Side-chain swaps in a nanobody against a nucleotidyltransferase domain

An aspartate stood out on a helix of the target, a nucleotidyltransferase domain-containing protein from a Nitrospirota bacterium, where it hydrogen-bonded to the backbone of the starting nanobody's CDR2 loop. A glutamate and a histidine lay near it, and beyond them was a hydrophobic patch rich in phenylalanine. All structures and binding outcomes here were computed predictions, and none was measured in an experiment.

Target sequence: MMIEVFSLATIRERFGTGTPRRQFLYERLHAVVTRLYETGKVRHIYLFGSFSTEAPMPNDVDLFVVMAADFRTTGLPDELLAVFIHDTCRIRYNADVFWVTESIGAEHIADALTVFSRDRQFRTQPIVEVIP

Starting nanobody: QVQLVESGGGLVQSGDSLRLSCTASGRTRFVLKMGWYRQAPGKRRELVADIFRSGKTNYADSVKGRFTISRDNTKDTVYLQMNSLKPEDTAVYYCNAWDLRRQGNYWGKGTQVTVSS

Predicted starting complex, target first:
């Protein structure tokens, strides 16, 4: 599977303009990505779901995040920790963050990317990797 | 939420074969790895075999060459073919599913396998 890499600026230009909803969701994405990078442990951030498509009314931002194998949530400040607790992240950032560490192994990560490459109707949907 | 239902346990003699199955139901889209653990009386629960959605497998050394795990992703079902059974295979066998959303495991209620000499 070949996954294109977009900067946050490119994501803003392609997905985060045109409507107030998309502008709002880009702001949420930017906040989450910023928090993730503050950990110093990000390996990959993948954006998928309706926000990264032409869908007319995306509700949220969908991310799959791979953290370093030694990453732990123990001791994180509350603002950073919130990103890693699925329901809290949804409430605070309108973002569905699925995350793992590299320690789960390449096979799990590949399986997850395959799942995220399909929508609920099993149609192929894009995945992009996000960098600052 | 994911529910796991095992079937296929029973009482058999040494050298016999037995096939276990486990079907996952509920929100199974994010179930990535499925597998089998077992627990004999007085022992810790141990991995027997697991399998990724891709079909890649892992086996405990004690069952390699005798047991085969397989998976049907269209049915959310995992199978364990157990050949050349030995009395030391006697245990409760638990289906396990690792779920990405939970970042953790769901467990079945278990099915008894008893191998008499």
């Amino acid at each position: 599977m070949m996954i294109e890499v977009f900067s946050l600026a490119t994501i803003r230009e392609r997905f985060g303009t045109g409507t107030p909803r998309r502008q709002f969701l880009y702001e949420r994405l930017h906040a989450v990505v910023t928090r993730l990078y503050e950990t110093g442990k990000v390996r990959h951030i993948y954006l998928f779901g309706s926000f990264s498509t032409e869908a007319p009314m995306p509700n949220d931002v969908d991310l799959f995040v791979v953290m370093a194998a030694d990453f732990r949530t123990t001791g994180l400040p509350d603002e950073l920790l919130a990103v890693f607790i699925h329901d809290t992240c949804r409430i605070r950032y309108n973002a569905d963050v699925f995350w793992v560490t590299e320690s789960i192994g390449a096979e799990h990560i590949a399986d997850a990317l395959t799942v995220f490459s399909r929508d609920r109707q099993f149609r192929t949907q894009p995945i992009v990797e996000v960098i600052p | 939420q994911v529910q796991l239902v095992e079937s296929g346990g029973g009482l058999v003699q040494s050298g016999d074969s037995l096939r276990l199955s486990c079907t996952a139901s509920g929100r199974t889209r994010f179930v990535l790895k499925m597998g089998w653990y077992r627990q004999a009386p007085g022992k810790r629960r141990e991995l027997v075999a697991d399998i990724f959605r891709s079909g890649k497998t892992n086996y405990a050394d004690s069952v390699k060459g005798r047991f085969t795990i397989s998976r049907d992703n269209t049915k959310d079902t995992v199978y364990l073919q157990m050949n050349s059974l030995k009395p030391e295979d006697t245990a409760v066998y638990y289906c396990n599913a690792w779920d990405l959303r939970r970042q953790g495991n769901y467990w079945g209620k278990g099915t008894q396998v008893t191998v008499s000499s």

Residues are numbered sequentially along each chain, not by an antibody scheme. Each mutant was built on the current lead, the best design up to that point, and compared with it.

When L32→R was introduced in CDR1, the predicted verdict was weaker binding. The binder's leucine had rested against target H108, D111 and A112, whereas the arginine mutant could not be placed on the target with confidence. Arginine could in principle pair with the aspartate, but its long, charged side chain probably fitted poorly so close to the helix. L32 stayed.

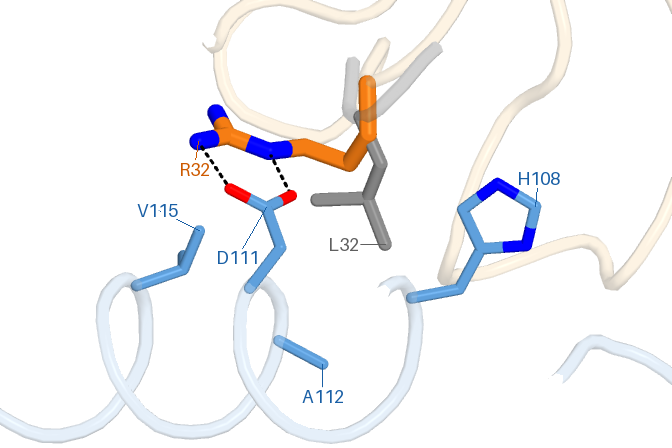
L32→R is shown with the old side chain in gray, the new one in orange, and target H108, D111, A112 and V115 in blue. In every panel, a dashed line is a polar contact in that particular model; the text goes by what most predictions agree on, which may be fewer bonds.

For F52→L in CDR2, the affinity prediction was an improvement over the starting design. Phenylalanine had touched target E107, H108 and D111. Leucine kept only E107, and binder L32 also lost touch with target D111. These losses did not explain the gain, a reminder that more contact need not mean a better fit. This mutant became the current lead.

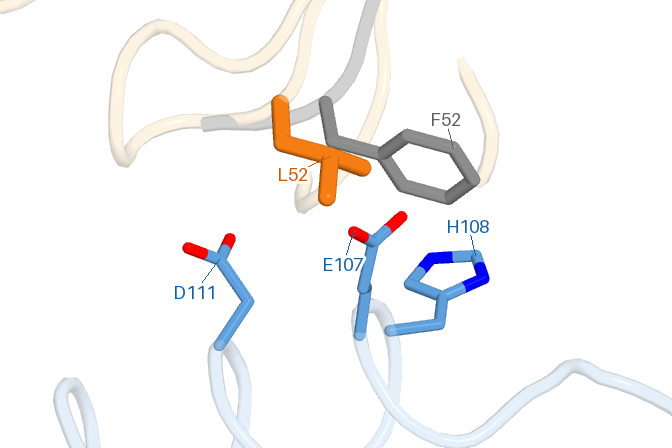
F52→L is shown beside target E107, H108 and D111.

According to the model, R101→N in CDR3 probably lowered affinity. Both side chains lay against target F98, so the visible differences were elsewhere: binder K33 and W98 came away from target H108, while binder L32 and R53 reached target V115. This suggested a shift in how the nanobody sat, though not a clear cause for the decline. R101 was kept.

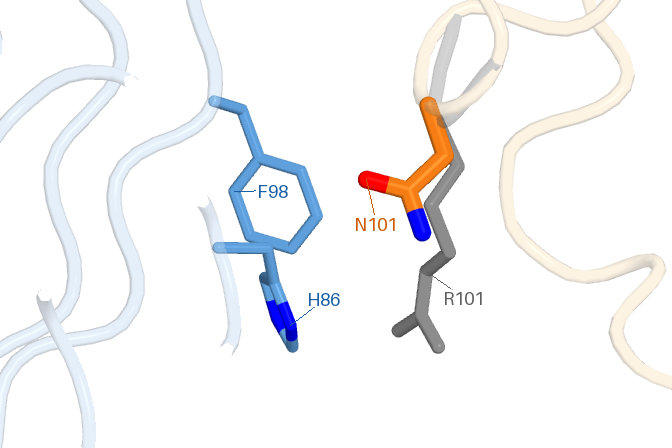
R101→N is shown with target H86 and F98.

Judged against the current lead, R53→Y in CDR2 conferred much stronger predicted binding. Arginine had offered only a backbone hydrogen bond to target D111. Tyrosine preserved it and also settled against target T114 and V115, where a broad ring plausibly covered nonpolar surface that arginine had left unused. Binder R29, L32 and the framework residue T74 gained contact with target R120, V115 and F122, respectively, while binder K33 and W98 drew back from target H108. The current lead now carried F52→L + R53→Y.

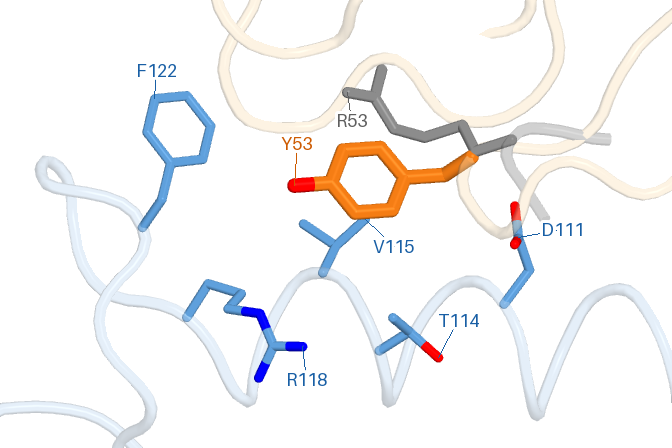
R53→Y is shown among target D111, T114, V115, R118 and F122.

The model estimated that L100→I in CDR3 left binding about the same. Leucine had nestled among target F64, F98 and F116. Isoleucine exchanged target F98 for target V100, and binder L52 reached target H108. The hydrophobic patch seemed to accept either shape of a side chain this size, and the swap was not carried forward.

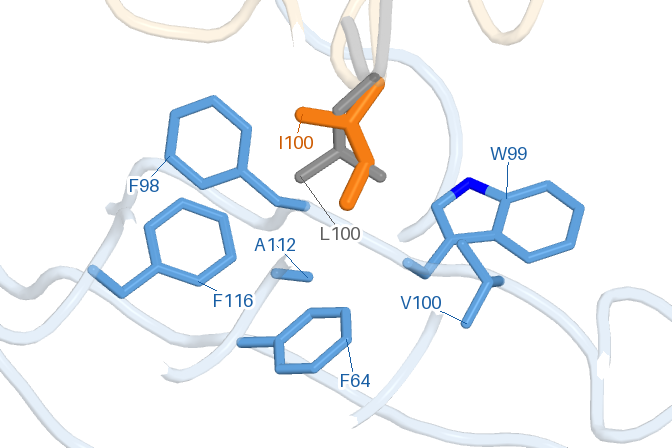
L100→I is shown against target F64, F98, V100 and F116.

With L32→I introduced, the computed verdict was impaired binding. In the current lead, binder L32 touched target A112 and V115, and isoleucine kept both while adding D111. The contacts alone therefore gave no clear reason. Isoleucine branches closer to the backbone than leucine does, which may have been awkward against the helix. Leucine was retained.

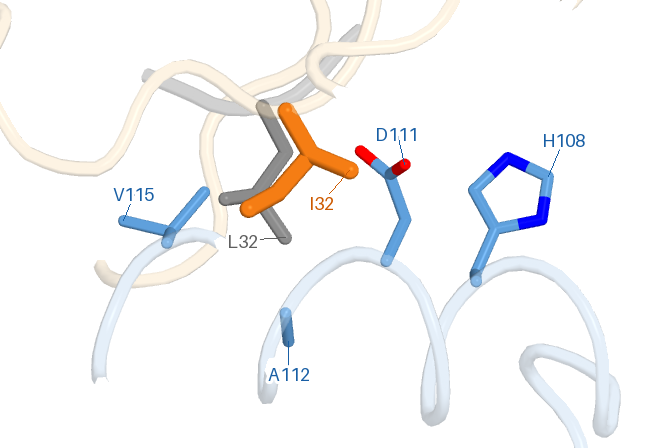
L32→I is shown next to target H108, D111, A112 and V115.

For K33→P in CDR1, predicted affinity declined from that of the current lead. Lysine and proline each only grazed target H108, so direct contact did not account for the result. Proline restricts the backbone and removes an amide hydrogen, and the swap also took away a positive charge near an acidic stretch of the target. Either might have mattered, and the current lead was unchanged.

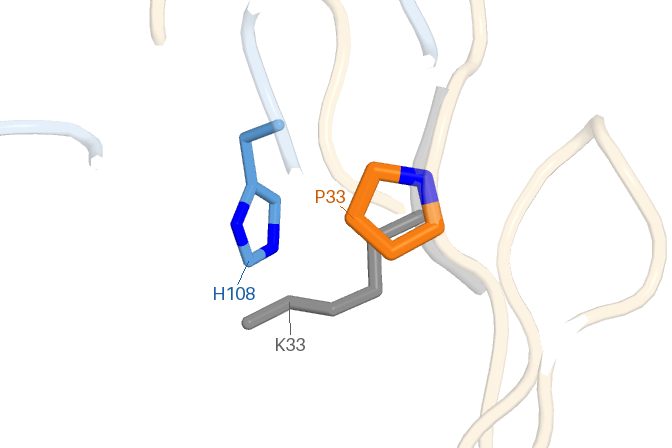
K33→P is shown near target H108.

By the model's account, K56→R in CDR2 probably did not alter affinity. Lysine had both leaned on target E107 and formed a salt bridge with it, and arginine kept just the salt bridge. The charge pairing, which either residue could supply, appeared to be the useful part. K56 remained.

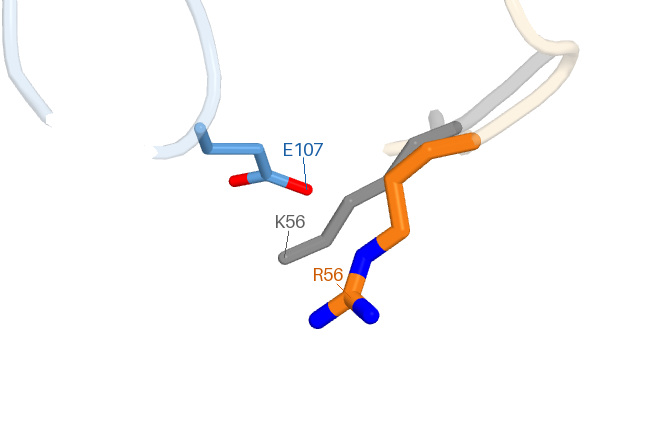
K56→R is shown with target E107.

Compared with the current lead, K33→L gave far weaker predicted binding. Lysine's glancing touch on target H108 gave way to no lasting target contact, too small a change to explain so large a drop. Lysine may have helped indirectly, through its charge or by supporting the neighboring loops. The swap was discarded.

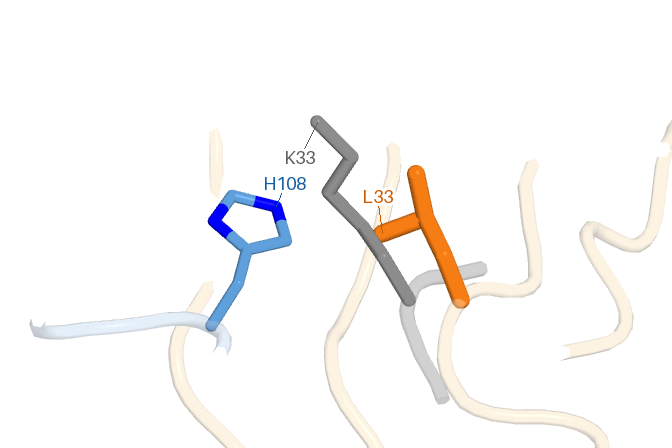
K33→L is shown beside target H108.

In the model's estimate, L52→I made no real difference to binding. In the current lead, binder L52 lay against target E107 and D111, and isoleucine did the same. The change of branching that had been unfavorable at binder position 32 was tolerated here, perhaps because there was more room. L52 stayed in place.

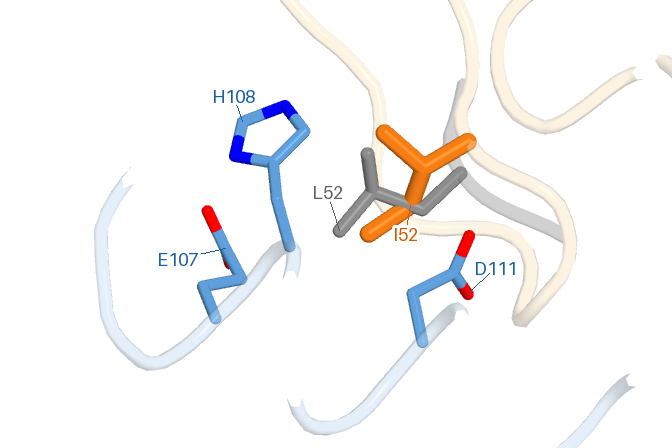
L52→I is shown alongside target E107, H108 and D111.

When R101→Y was introduced, the predicted verdict was essentially no change in binding. Tyrosine maintained arginine's contact with target F98 and extended to target H86. Bringing a ring next to these aromatic residues earned nothing evident, which suggested that this position contributed little through packing. The current lead kept its arginine.

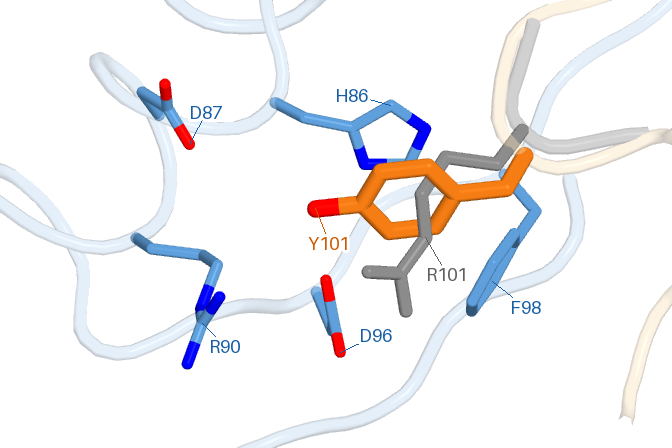
R101→Y is shown with target H86, D87, R90, D96 and F98.

For L100→F, the affinity prediction was a decline from the current lead. Phenylalanine retained leucine's contacts with target F64, F98 and F116 and added W99, V100 and A112, while binder R29 ceased to rest on target R120. The chemistry matched the aromatic patch, but the larger ring may have crowded it and nudged the binder out of position. The swap was set aside.

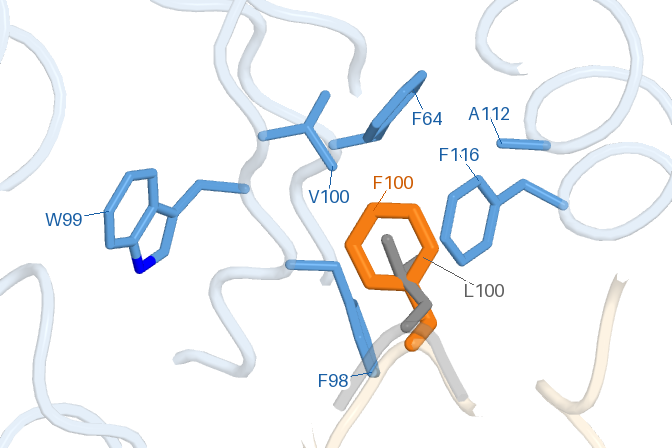
L100→F is shown amid target F64, F98, W99, V100, A112 and F116.

Per the model, S54→R in CDR2 probably left affinity where it was. Serine had hydrogen-bonded to target D111 through both backbone and side chain. Arginine kept the backbone bond, formed salt bridges with target E107 and D111, and lay along A110, D111 and T114. Binder Y53 also gained contact with target D111, but binder R29, L32 and L52 lost their close contacts with target R120, V115 and D111, respectively. The gains and losses may have cancelled, and serine was kept.

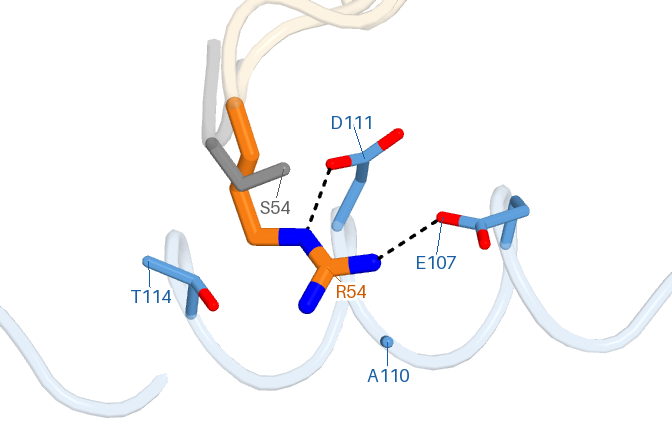
S54→R is shown by target E107, A110, D111 and T114.

Set against the current lead, F30→I + Y53→V + R101→N conferred greatly diminished predicted binding. In CDR1, I30 still met target F98 and F116 but lacked phenylalanine's reach to V115. Binder V53 touched target D111 and V115, without tyrosine's T114 contact or the backbone bond to D111, and binder N101 stayed on target F98. Elsewhere, binder L32 lost target V115, binder R29 moved away from target R120, and binder L100 gained target V100. Thinner coverage around target T114 and V115 was a plausible cause, but no single swap could be blamed, particularly as R101→N alone had been unfavorable in an earlier lead. None was carried forward.

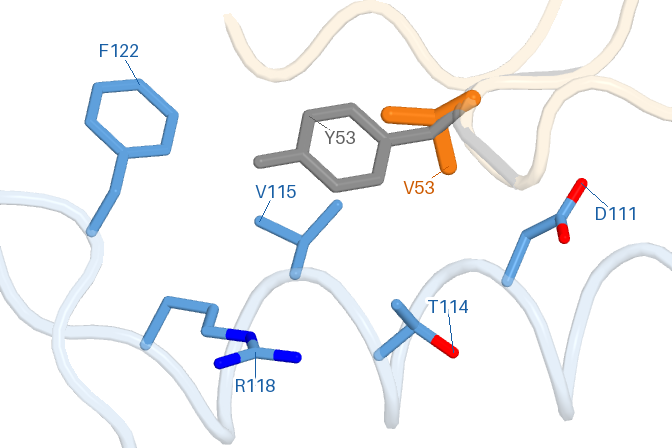
Y53→V is shown with target D111, T114, V115, R118 and F122.

The model estimated that L52→N diminished binding. Asparagine gave up leucine's contact with target E107 and made its own hydrogen bond to target D111, while binder Y53 and S54 lost theirs to that aspartate. The new polar group thus seemed to displace an existing network. A new salt bridge from binder K33 to target E107 evidently did not compensate, nor did contacts from binder L32 to target D111 and binder W98 to target I104. The mutant was dropped.

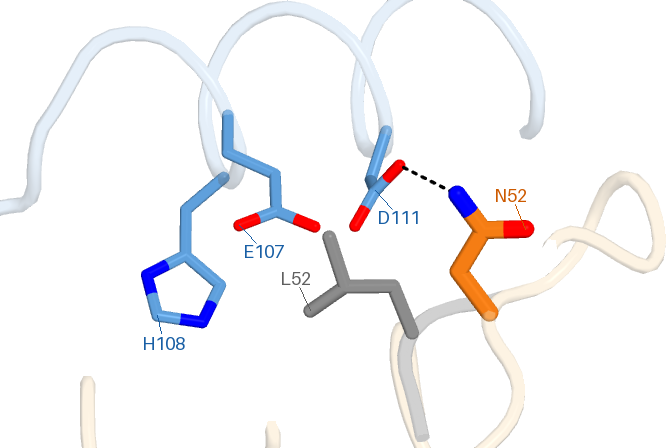
L52→N is shown near target E107, H108 and D111.

With R101→S in place, the computed verdict was about the same binding. Even the short serine touched target F98, as arginine had, and binder L52 picked up target H108. Neither length nor positive charge appeared necessary at this position. The current lead stood.

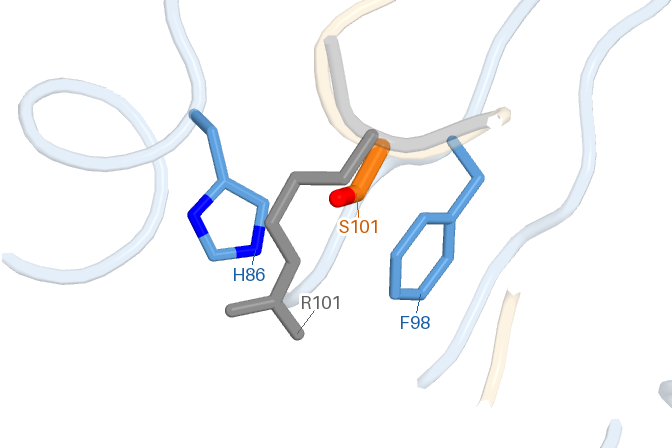
R101→S is shown beside target H86 and F98.

For R101→L, predicted affinity showed no real departure from the current lead. Like tyrosine, leucine kept target F98 and added target H86. Aromatic, aliphatic and small polar residues had now all matched arginine, leaving the earlier decline with asparagine unexplained. The swap was not adopted.

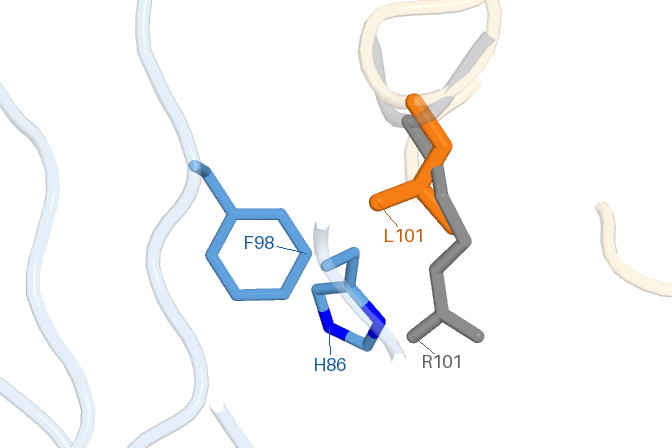
R101→L is shown next to target H86 and F98.

According to the model, V31→I + K33→P + L52→Y probably boosted affinity. In CDR1, I31 just brushed target V115, where valine had made no stable target contact, and P33 sat against target H108, which lysine had only skimmed. Binder Y52 kept leucine's contacts with target E107 and D111 and added H108. Binder L32 regained target H108 and D111, and binder W98 reached target I104.

The loops appeared to close around the target histidine, although no single swap could be credited. K33→P alone had been unfavorable, and an aromatic residue at binder position 52 had earlier lost to leucine, so the value of these side chains probably depended on their neighbors. All three swaps entered the current lead.

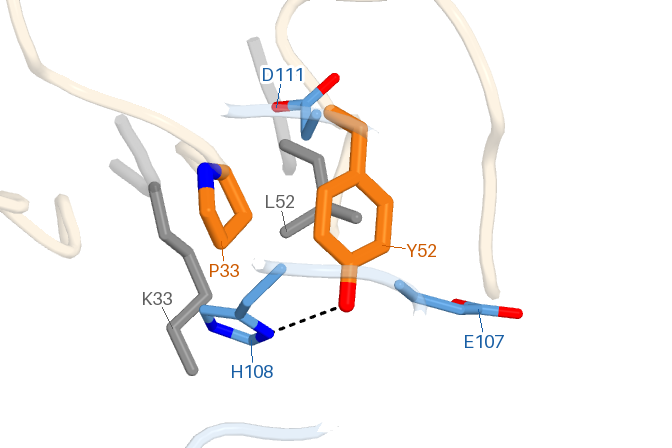
L52→Y + K33→P is shown with target E107, H108 and D111.

That mutant was the best design overall, with far better predicted binding than the starting nanobody and a confidently modelled interface. It differed from the start by V31→I + K33→P + F52→Y + R53→Y.

Final nanobody: QVQLVESGGGLVQSGDSLRLSCTASGRTRFILPMGWYRQAPGKRRELVADIYYSGKTNYADSVKGRFTISRDNTKDTVYLQMNSLKPEDTAVYYCNAWDLRRQGNYWGKGTQVTVSS

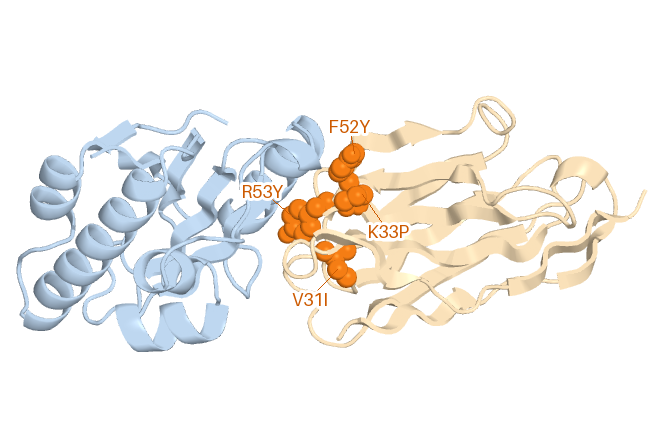
The whole final complex is shown with the target in pale blue, the binder in pale orange, and the side chains that differ from the start as orange spheres.

Taken together, the predictions favored a binder that covered the target's helical surface from E107 to V115 while preserving the hydrogen bonds from binder positions 53 and 54 to target D111. The clearest single gain came from tyrosine at binder position 53, lying over target T114 and V115. On the binder side, leucine was preferred at 32, serine sufficed at 54, and either lysine or arginine at 56 paired with target E107. Leucine and isoleucine served equally at 52, while the best design used tyrosine there together with I31 and P33, with Y52 and P33 both meeting target H108.

At the target's phenylalanine patch, the favored designs kept binder F30, which was never tested alone, and the predictions supported a medium-sized aliphatic residue at binder position 100. Binder position 101 accepted varied side chains without benefit. The predictions argued against arginine or isoleucine at binder position 32, phenylalanine at 100, asparagine at 52 or 101, and leucine or proline at 33 as a lone swap. Added contacts were no guarantee of better predicted binding, especially when they came at the expense of those already in place.